Q: How does a small helical protein grip a surface where greasy side chains lie among charged ones, and where burying the first risks stranding the second away from water? The site belongs to a DUF3558 domain-containing protein from Nocardia donostiensis.

The target sequence is: MLVLAGCGETSGDSGKRNRGADVQHNGSAATTTAQQAALWDPCALPETATDKTGLDASSKKTGIAGVDFTEAGWKVCSWRSEARWYTLAIMSGAPTLDEVKNRPDFTGFAPRSIDSREAVQYKSVGDTDGHKCGIAVELSQGVVLFDVQVRYSVGRQGDPCAEAERHASDLASYLPKS

The starting minibinder is: MTLKEAIEALREAVKNKDIKGIKRVLEELRKLDFDQDLFSKQVEKIKDEEKMIKALEKFLEFI

Computed backbone of the complex, before any changes:
Amino acid sequence: MLVLAGCGETSGDSGKRNRGADVQHNGSAATTTAQQAALWDPCALPETATDKTGLDASSKKTGIAGVDFTEAGWKVCSWRSEARWYTLAIMSGAPTLDEVKNRPDFTGFAPRSIDSREAVQYKSVGDTDGHKCGIAVELSQGVVLFDVQVRYSVGRQGDPCAEAERHASDLASYLPKS
Amino acid sequence: MTLKEAIEALREAVKNKDIKGIKRVLEELRKLDFDQDLFSKQVEKIKDEEKMIKALEKFLEFI
């Protein structure tokens, strides 16, 4: 009886390793490094575009409040809205839309379409006051999030989900081509 | 703990320069919100406590 062993395969499996050493060893890391270098940078959006969608150009920061997330695999740019009651963070990363949907800190998913791209509206699991809402838009390189947060010092003066979708729609033509 | 309650606790810990309290609240925040998970992980890498406090103050002013 053969054992077939298929057996063979097995033992080596960390093996996927079989080719895997190179692949597993470097597969994620190498691709991640190259993909990070190629991630779309939301801070490169032209000021004319961010002005037109109602973002305060003087508030623009790399990352959130000057804390950069490129090392964590996300290119992020943030603004206060001209309307003053919310901030927008645009976050470009390598995770897929499905990986976003599987995160435990997101909830409230609702399907959306932005400029013919698959998208999903999401909320934060910890947000009981309706202060956080975003749109995650599929990119060929991964995903971009349009993440709206009501400012705690001001309080909610509209629908953060509507604002997130409006920004995603207004800025969709600047996203990298599929 | 809600995201709002955690942000309020962070604000108090930062005001008091309570490093242990800050770290405790950052750990709770990581469970509640994606932005907070990213932000907390990067802030925890700041070894200089004064620089960490300053980064947190800017964040709390921004939100």

A: It has to match shape and charge together, across both strands and loops. Every structure and binding outcome here is computed rather than measured. Positions up to 63 refer to the binder, and higher numbers to the target. Each variant is compared with the reference, the best design so far.

Q: What's the predicted effect on binding of F34R with Q42I?

A: Negative, and strongly so. Both positions are in helix 3. In the reference, Phe34 nestles among the target's Trp74, Met91, Arg103, Phe106 and Leu145, while Gln42 rests on Val67 and Phe69. The variant has no reliable docked arrangement. A positive charge probably suits that largely nonpolar pocket poorly, though the edits aren't tested separately.

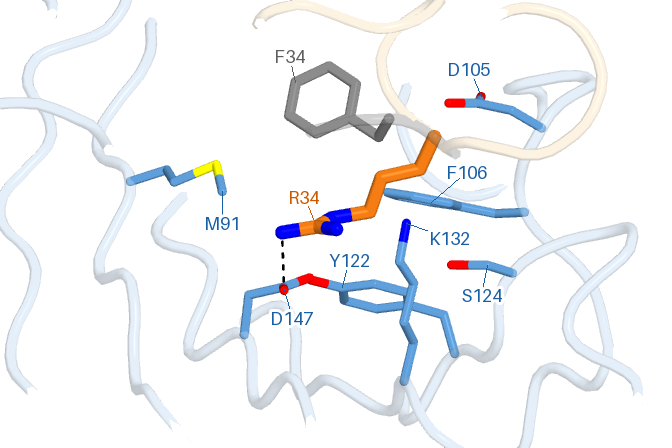
F34R near target Met91, Asp105 and Phe106, with the old side chain gray, the new one orange and target residues blue. Only one of the repeated predictions is pictured each time, with dashes for its possible hydrogen bonds; the text counts only contacts that most of the models share.

Q: How does D35I stack up against the reference?

A: Ahead of it in predicted binding. Asp35, in helix 3, forms a salt bridge with target Lys132, but also lies against nonpolar Ile64 and Met91, close to negatively charged Asp147. Isoleucine gives up the bridge and packs against the other three. Removing the repulsion and covering greasy surface apparently outweighs that loss. This variant becomes the reference.

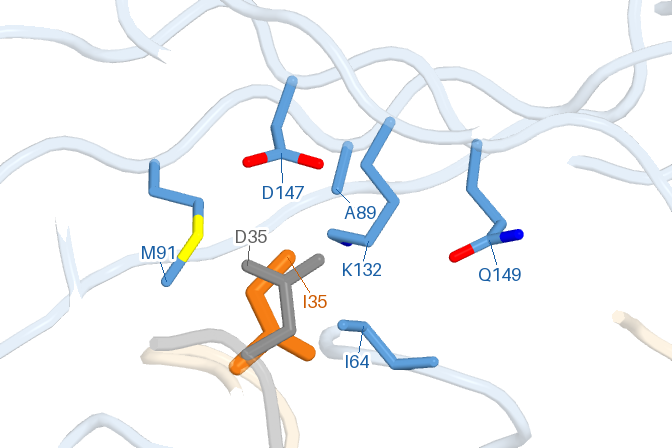
D35I beside target Ile64, Met91, Lys132 and Asp147.

Q: Are F34V, D37A, F39Q and I63V together predicted to strengthen or weaken binding?

A: To weaken it greatly. No dependable complex emerges. Helix 3 loses the pocket-filling ring of Phe34, the salt bridge from Asp37 to target Arg103, and the ring of Phe39 that covers Val67 and Phe69. The terminal residue, beside Gln149 and Tyr152, also shrinks. Lost aromatic packing is a plausible cause, but no single edit can be blamed.

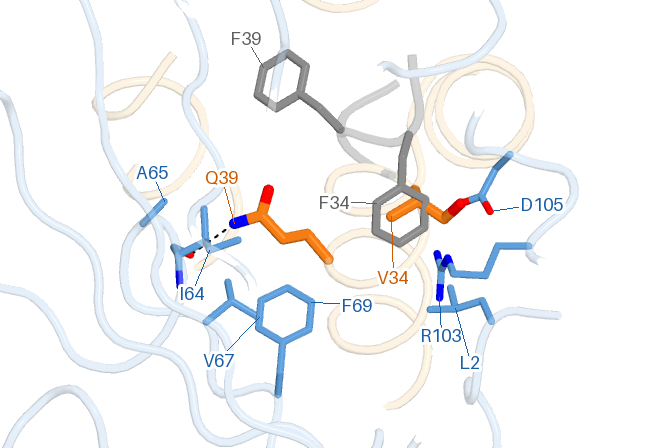
F34V and F39Q, with target Val67, Phe69, Arg103 and Asp105.

Q: Is the variant with L32V and L38F a stronger binder?

A: No, it's predicted to be much weaker. In helix 2, Val32 keeps leucine's contacts with target Gly126 but lacks its backbone hydrogen bond to Ser124. In helix 3, Phe38 retains Phe69 and Trp74 and reaches Ala72, while binder Gln42 slips off Phe69. The larger ring may crowd this patch, although these modest changes don't explain so large a drop.

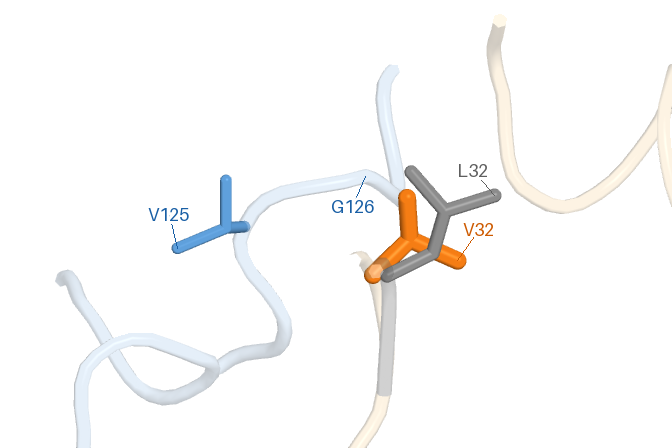
L32V next to target Val125 and Gly126.

Q: Does D33N weaken binding?

A: Yes, sharply, according to the prediction. Asp33, in the loop before helix 3, hydrogen-bonds to target Ser124 and pairs with Lys132. Asparagine is similar in size but uncharged, and it bonds to the Val125 backbone instead. Binder Leu32 also loses its backbone bond to Gly126, and Leu3 its packing there. The charge pair probably holds this region in place.

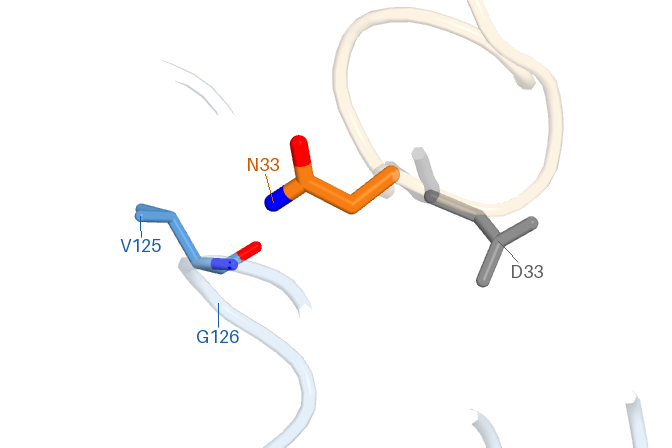
D33N near target Val125 and Gly126, with the old binder laid onto the new pose.

Q: What effect is expected from L3I, D33K, F59S and F62V?

A: A strongly negative one. The binder finds no convincing placement. In the reference, Leu3 of helix 1 lies against target Gly126, Asp127 and Lys132. In helix 4, Phe59 and Phe62 cover Ile64, with Phe62 also reaching Ser78 and Thr87. Removing both rings while putting a positive charge at 33, near Lys132, offers several possible causes.

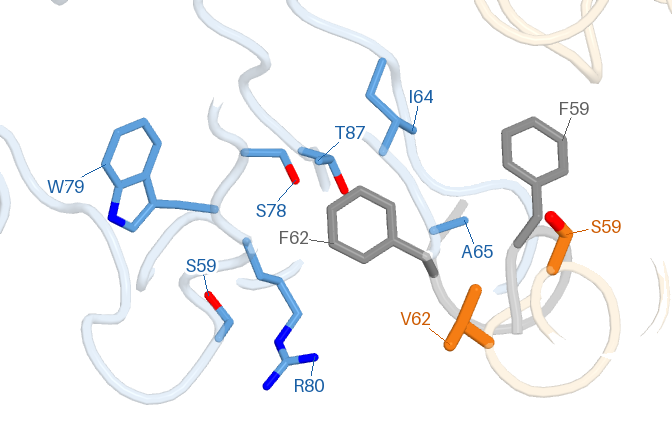
F62V and F59S, with target Ile64, Ser78, Trp79 and Thr87.

Q: Where does K41R with I63V stand against the reference?

A: Ahead of it, as modelled. Neither lysine nor arginine at 41, in helix 3, makes a lasting target contact. Val63 keeps isoleucine's packing on Gln149 and Tyr152 and its backbone bond to Tyr152. Binder Phe34 gains contact with Asp105, while Phe62 leaves Trp79 and Arg80. These shifts give no clear reason for the gain. Both edits enter the reference.

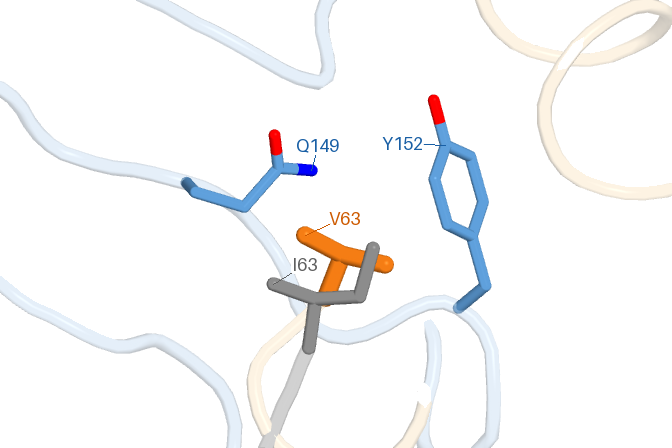
I63V beside target Gln149 and Tyr152.

Q: Should F59V with V63N strengthen or weaken binding?

A: The prediction is a severe weakening, with no trustworthy binding mode. Valine has less reach than Phe59 for covering target Ile64, and asparagine puts a polar amide where Val63 meets Gln149 and Tyr152. Either could loosen the binder's C-terminal end.

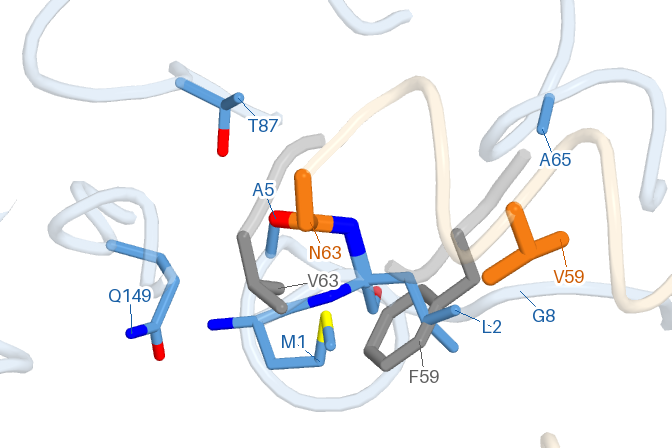
V63N and F59V, with target Ala65, Thr87 and Gln149 among the residues shown.

Q: Do K31Y, F34L, A55M and V63F make a stronger binder?

A: No, a weaker one is predicted. Leu34 keeps much of the pocket but no longer reaches target Leu145. Tyr31, in helix 2, only grazes the target, Met55 in helix 4 settles onto Val67, and Phe63 keeps valine's contacts. Binder Asp33 also comes close to the like-charged Asp147. That repulsion or a less completely filled pocket could contribute.

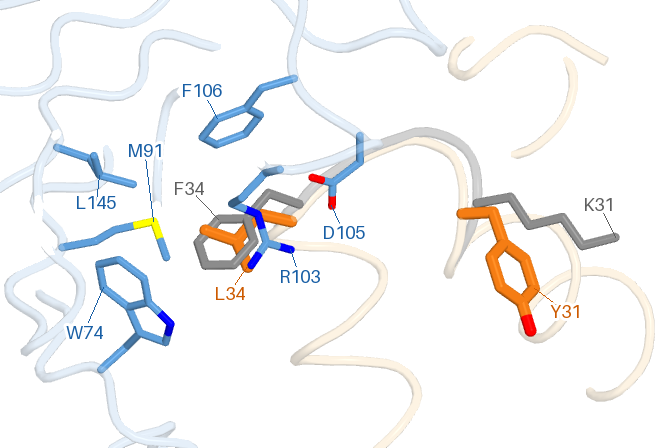
F34L and K31Y, with target Trp74, Met91, Phe106 and Leu145.

Q: Do K4M, I7T, L32I and A55G weaken binding?

A: Yes, predicted binding falls a long way. In helix 1, position 4 moves from target Tyr152 to Asp129, while Thr7 stays on Tyr152. Ile32 preserves leucine's contacts, and Gly55 loses a faint touch on Val67. The contacts leave the size of the loss unexplained. Glycine and threonine form helices poorly, so the binder's own fold may suffer.

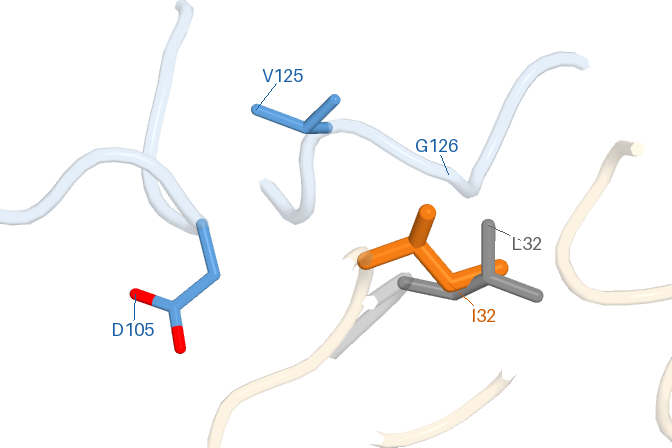
L32I near target Asp105, Val125 and Gly126.

Q: What's the computed effect of L38M, F39I, F62H and V63W?

A: Negative, by a wide margin. Met38 loses target Trp74 and touches Ala72, while Ile39 stays on Val67 and Phe69. His62 loses Ser78 but adds a hydrogen bond to Thr87, and Trp63 adds one to Gln149. Binder Thr2 and Leu3 lose packing on the loop from Gly126 to Thr128. The new polar bonds seem unable to repay the altered packing.

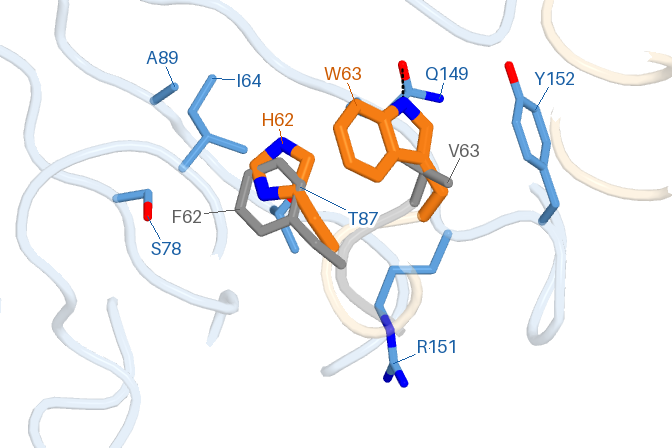
F62H and V63W, with target Ile64, Thr87, Gln149 and Tyr152.

Q: How does D37M compare with the reference?

A: Roughly level in the prediction. Asp37, in helix 3, is attracted to target Arg103 but sits near negatively charged Asp105. Methionine only brushes both. Losing an attraction and a repulsion together may cancel out. The reference stays.

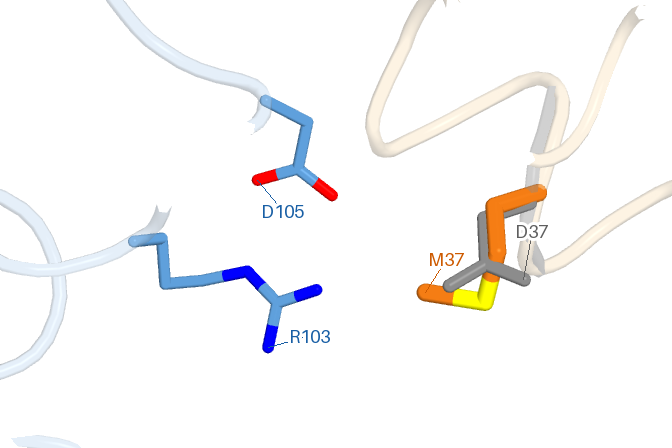
D37M beside target Arg103 and Asp105.

Q: Is K31G predicted to strengthen or weaken binding?

A: Neither; it stays about the same. Lys31 only skims target Val125, so there is probably little to lose. Elsewhere, binder Gln36 gains a hydrogen bond to Gln149 and Lys58 meets Ala65, while Leu32 loses its bond to Ser124. Such peripheral contacts can evidently change with little net effect. The edit isn't kept.

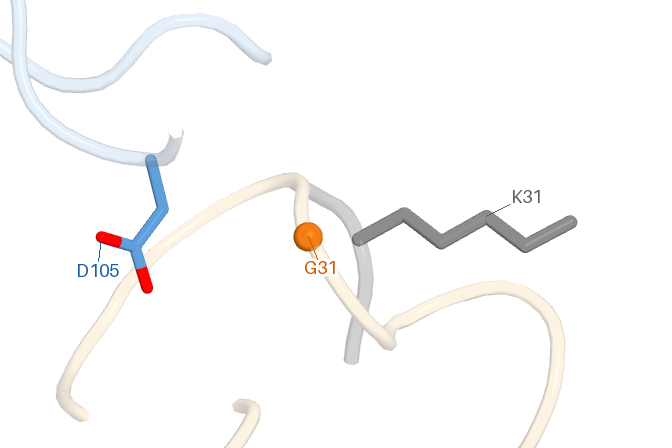
K31G near target Asp105.

Q: Is the E8D variant a stronger binder?

A: No, it's expected to bind about as well. Glu8, in helix 1, just reaches target Tyr152. The shorter aspartate keeps the charge and has no persistent contact, suggesting that this touch contributes little. The reference is unchanged.

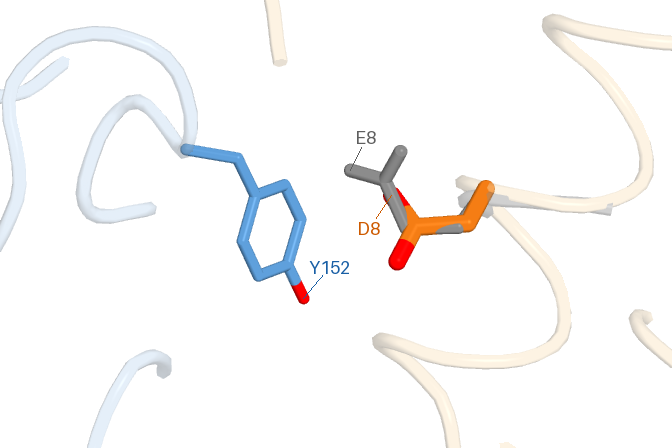
E8D near target Tyr152.

Q: Does F34Y with Q42E weaken binding?

A: Yes, heavily in the prediction, which settles on no credible complex. Tyrosine brings a hydroxyl to Phe34's largely nonpolar pocket, and glutamate brings a charge to where Gln42 rests on target Val67 and Phe69. Either could be costly to shield from water, and their effects can't be separated.

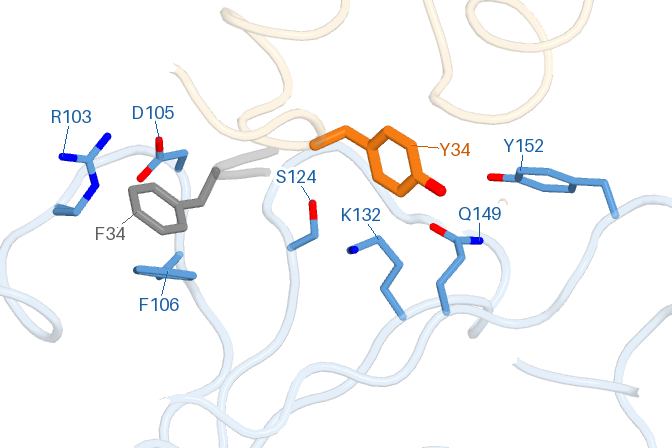
F34Y near target Arg103, Asp105 and Phe106, with the variant laid onto the earlier design's pose.

Q: What's the predicted effect of D33N now that the reference carries Arg41 and Val63?

A: Strongly negative. This time Asn33 retains the hydrogen bond to target Ser124, yet the salt bridge and packing with Lys132 disappear. Binder Leu3 again comes off Gly126. Hydrogen bonding alone appears insufficient, which supports a role for the negative charge.

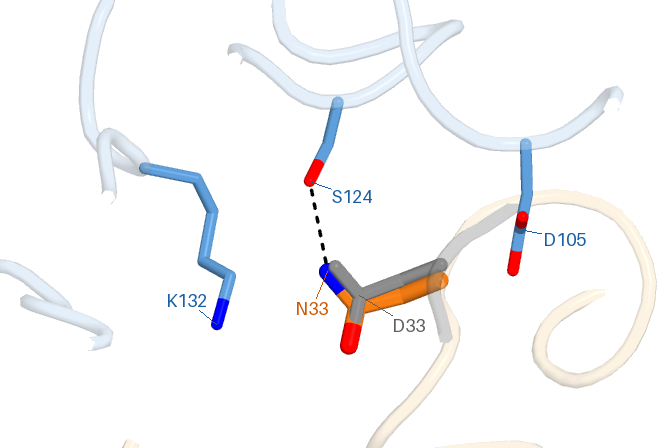
D33N with target Asp105, Ser124 and Lys132.

Q: How do K4Y, K31A, D33E and Q42H fare against the reference?

A: Far behind it in modelled binding. Glu33 keeps the Ser124 bond and the Lys132 bridge, but the longer side chain lies near target Asp147. His42 keeps Val67 and loses Phe69, Tyr4 stays on Tyr152, and Ala31 makes only glancing contact. Placement of the charge at 33 may matter too, though the accompanying edits leave that uncertain.

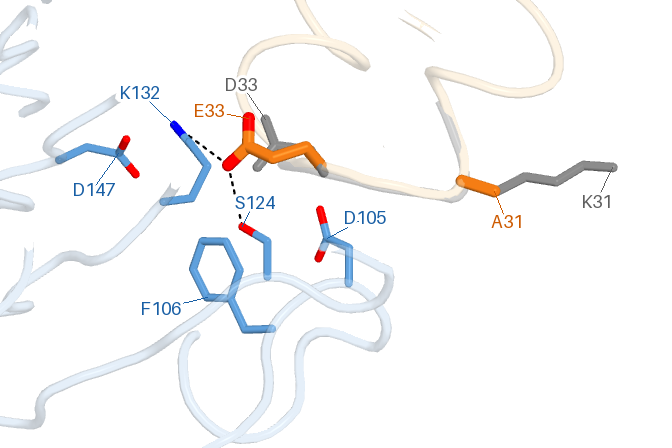
D33E and K31A, with target Ser124, Lys132 and Asp147.

Q: Are I7V, I35V, D37M and A55T predicted to strengthen or weaken binding?

A: To strengthen it. Val7 stays on target Tyr152, and Val35 keeps Met91 and Asp147 while releasing Ile64. Met37 drops both charge interactions, and Thr55 lightly touches Ala65 and Val67. Binder Phe39 and Lys58 gain packing on Ala65, and Gln36 bonds to Gln149. Smaller side chains may allow closer seating, but no edit earns individual credit, and D37M alone is neutral. All four are kept.

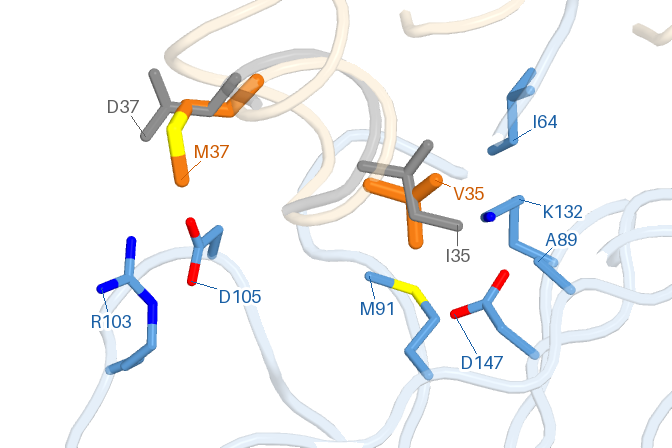
I35V and D37M, with target Met91, Arg103, Asp105 and Asp147.

Q: Which design comes out best overall?

A: That variant, predicted to bind far better than the start. It carries I7V, D35V, D37M, K41R, A55T and I63V.

Its sequence is: MTLKEAVEALREAVKNKDIKGIKRVLEELRKLDFVQMLFSRQVEKIKDEEKMIKTLEKFLEFV

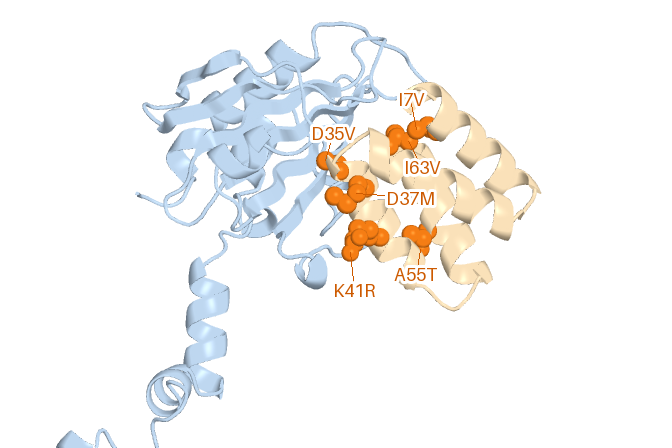
The whole final complex, with the target pale blue, the binder pale orange and side chains that differ from the start as orange spheres.

Q: What does this target want from a binder?

A: The predictions favor a nonpolar face with a precisely placed charge. The clearest evidence, from single edits, supports aspartate at 33, paired with target Lys132, and a branched nonpolar residue at 35, against Met91 and near Asp147. Avoid neutralizing the first or making the second acidic.

They also favor keeping Phe34 in the Trp74 and Phe106 pocket, Leu38, Phe39 and Gln42 over Phe69, and Phe59 and Phe62 over Ile64. Variants replacing these all fare worse, though always with several edits at once. Leu3 and Leu32 hold Gly126 through backbone bonds, and a compact nonpolar residue at 63 does the same for Tyr152. Positions 8, 31 and 37 tolerate the changes tried. Avoid trading the aromatic packing for smaller or more polar side chains, even where a new hydrogen bond is on offer.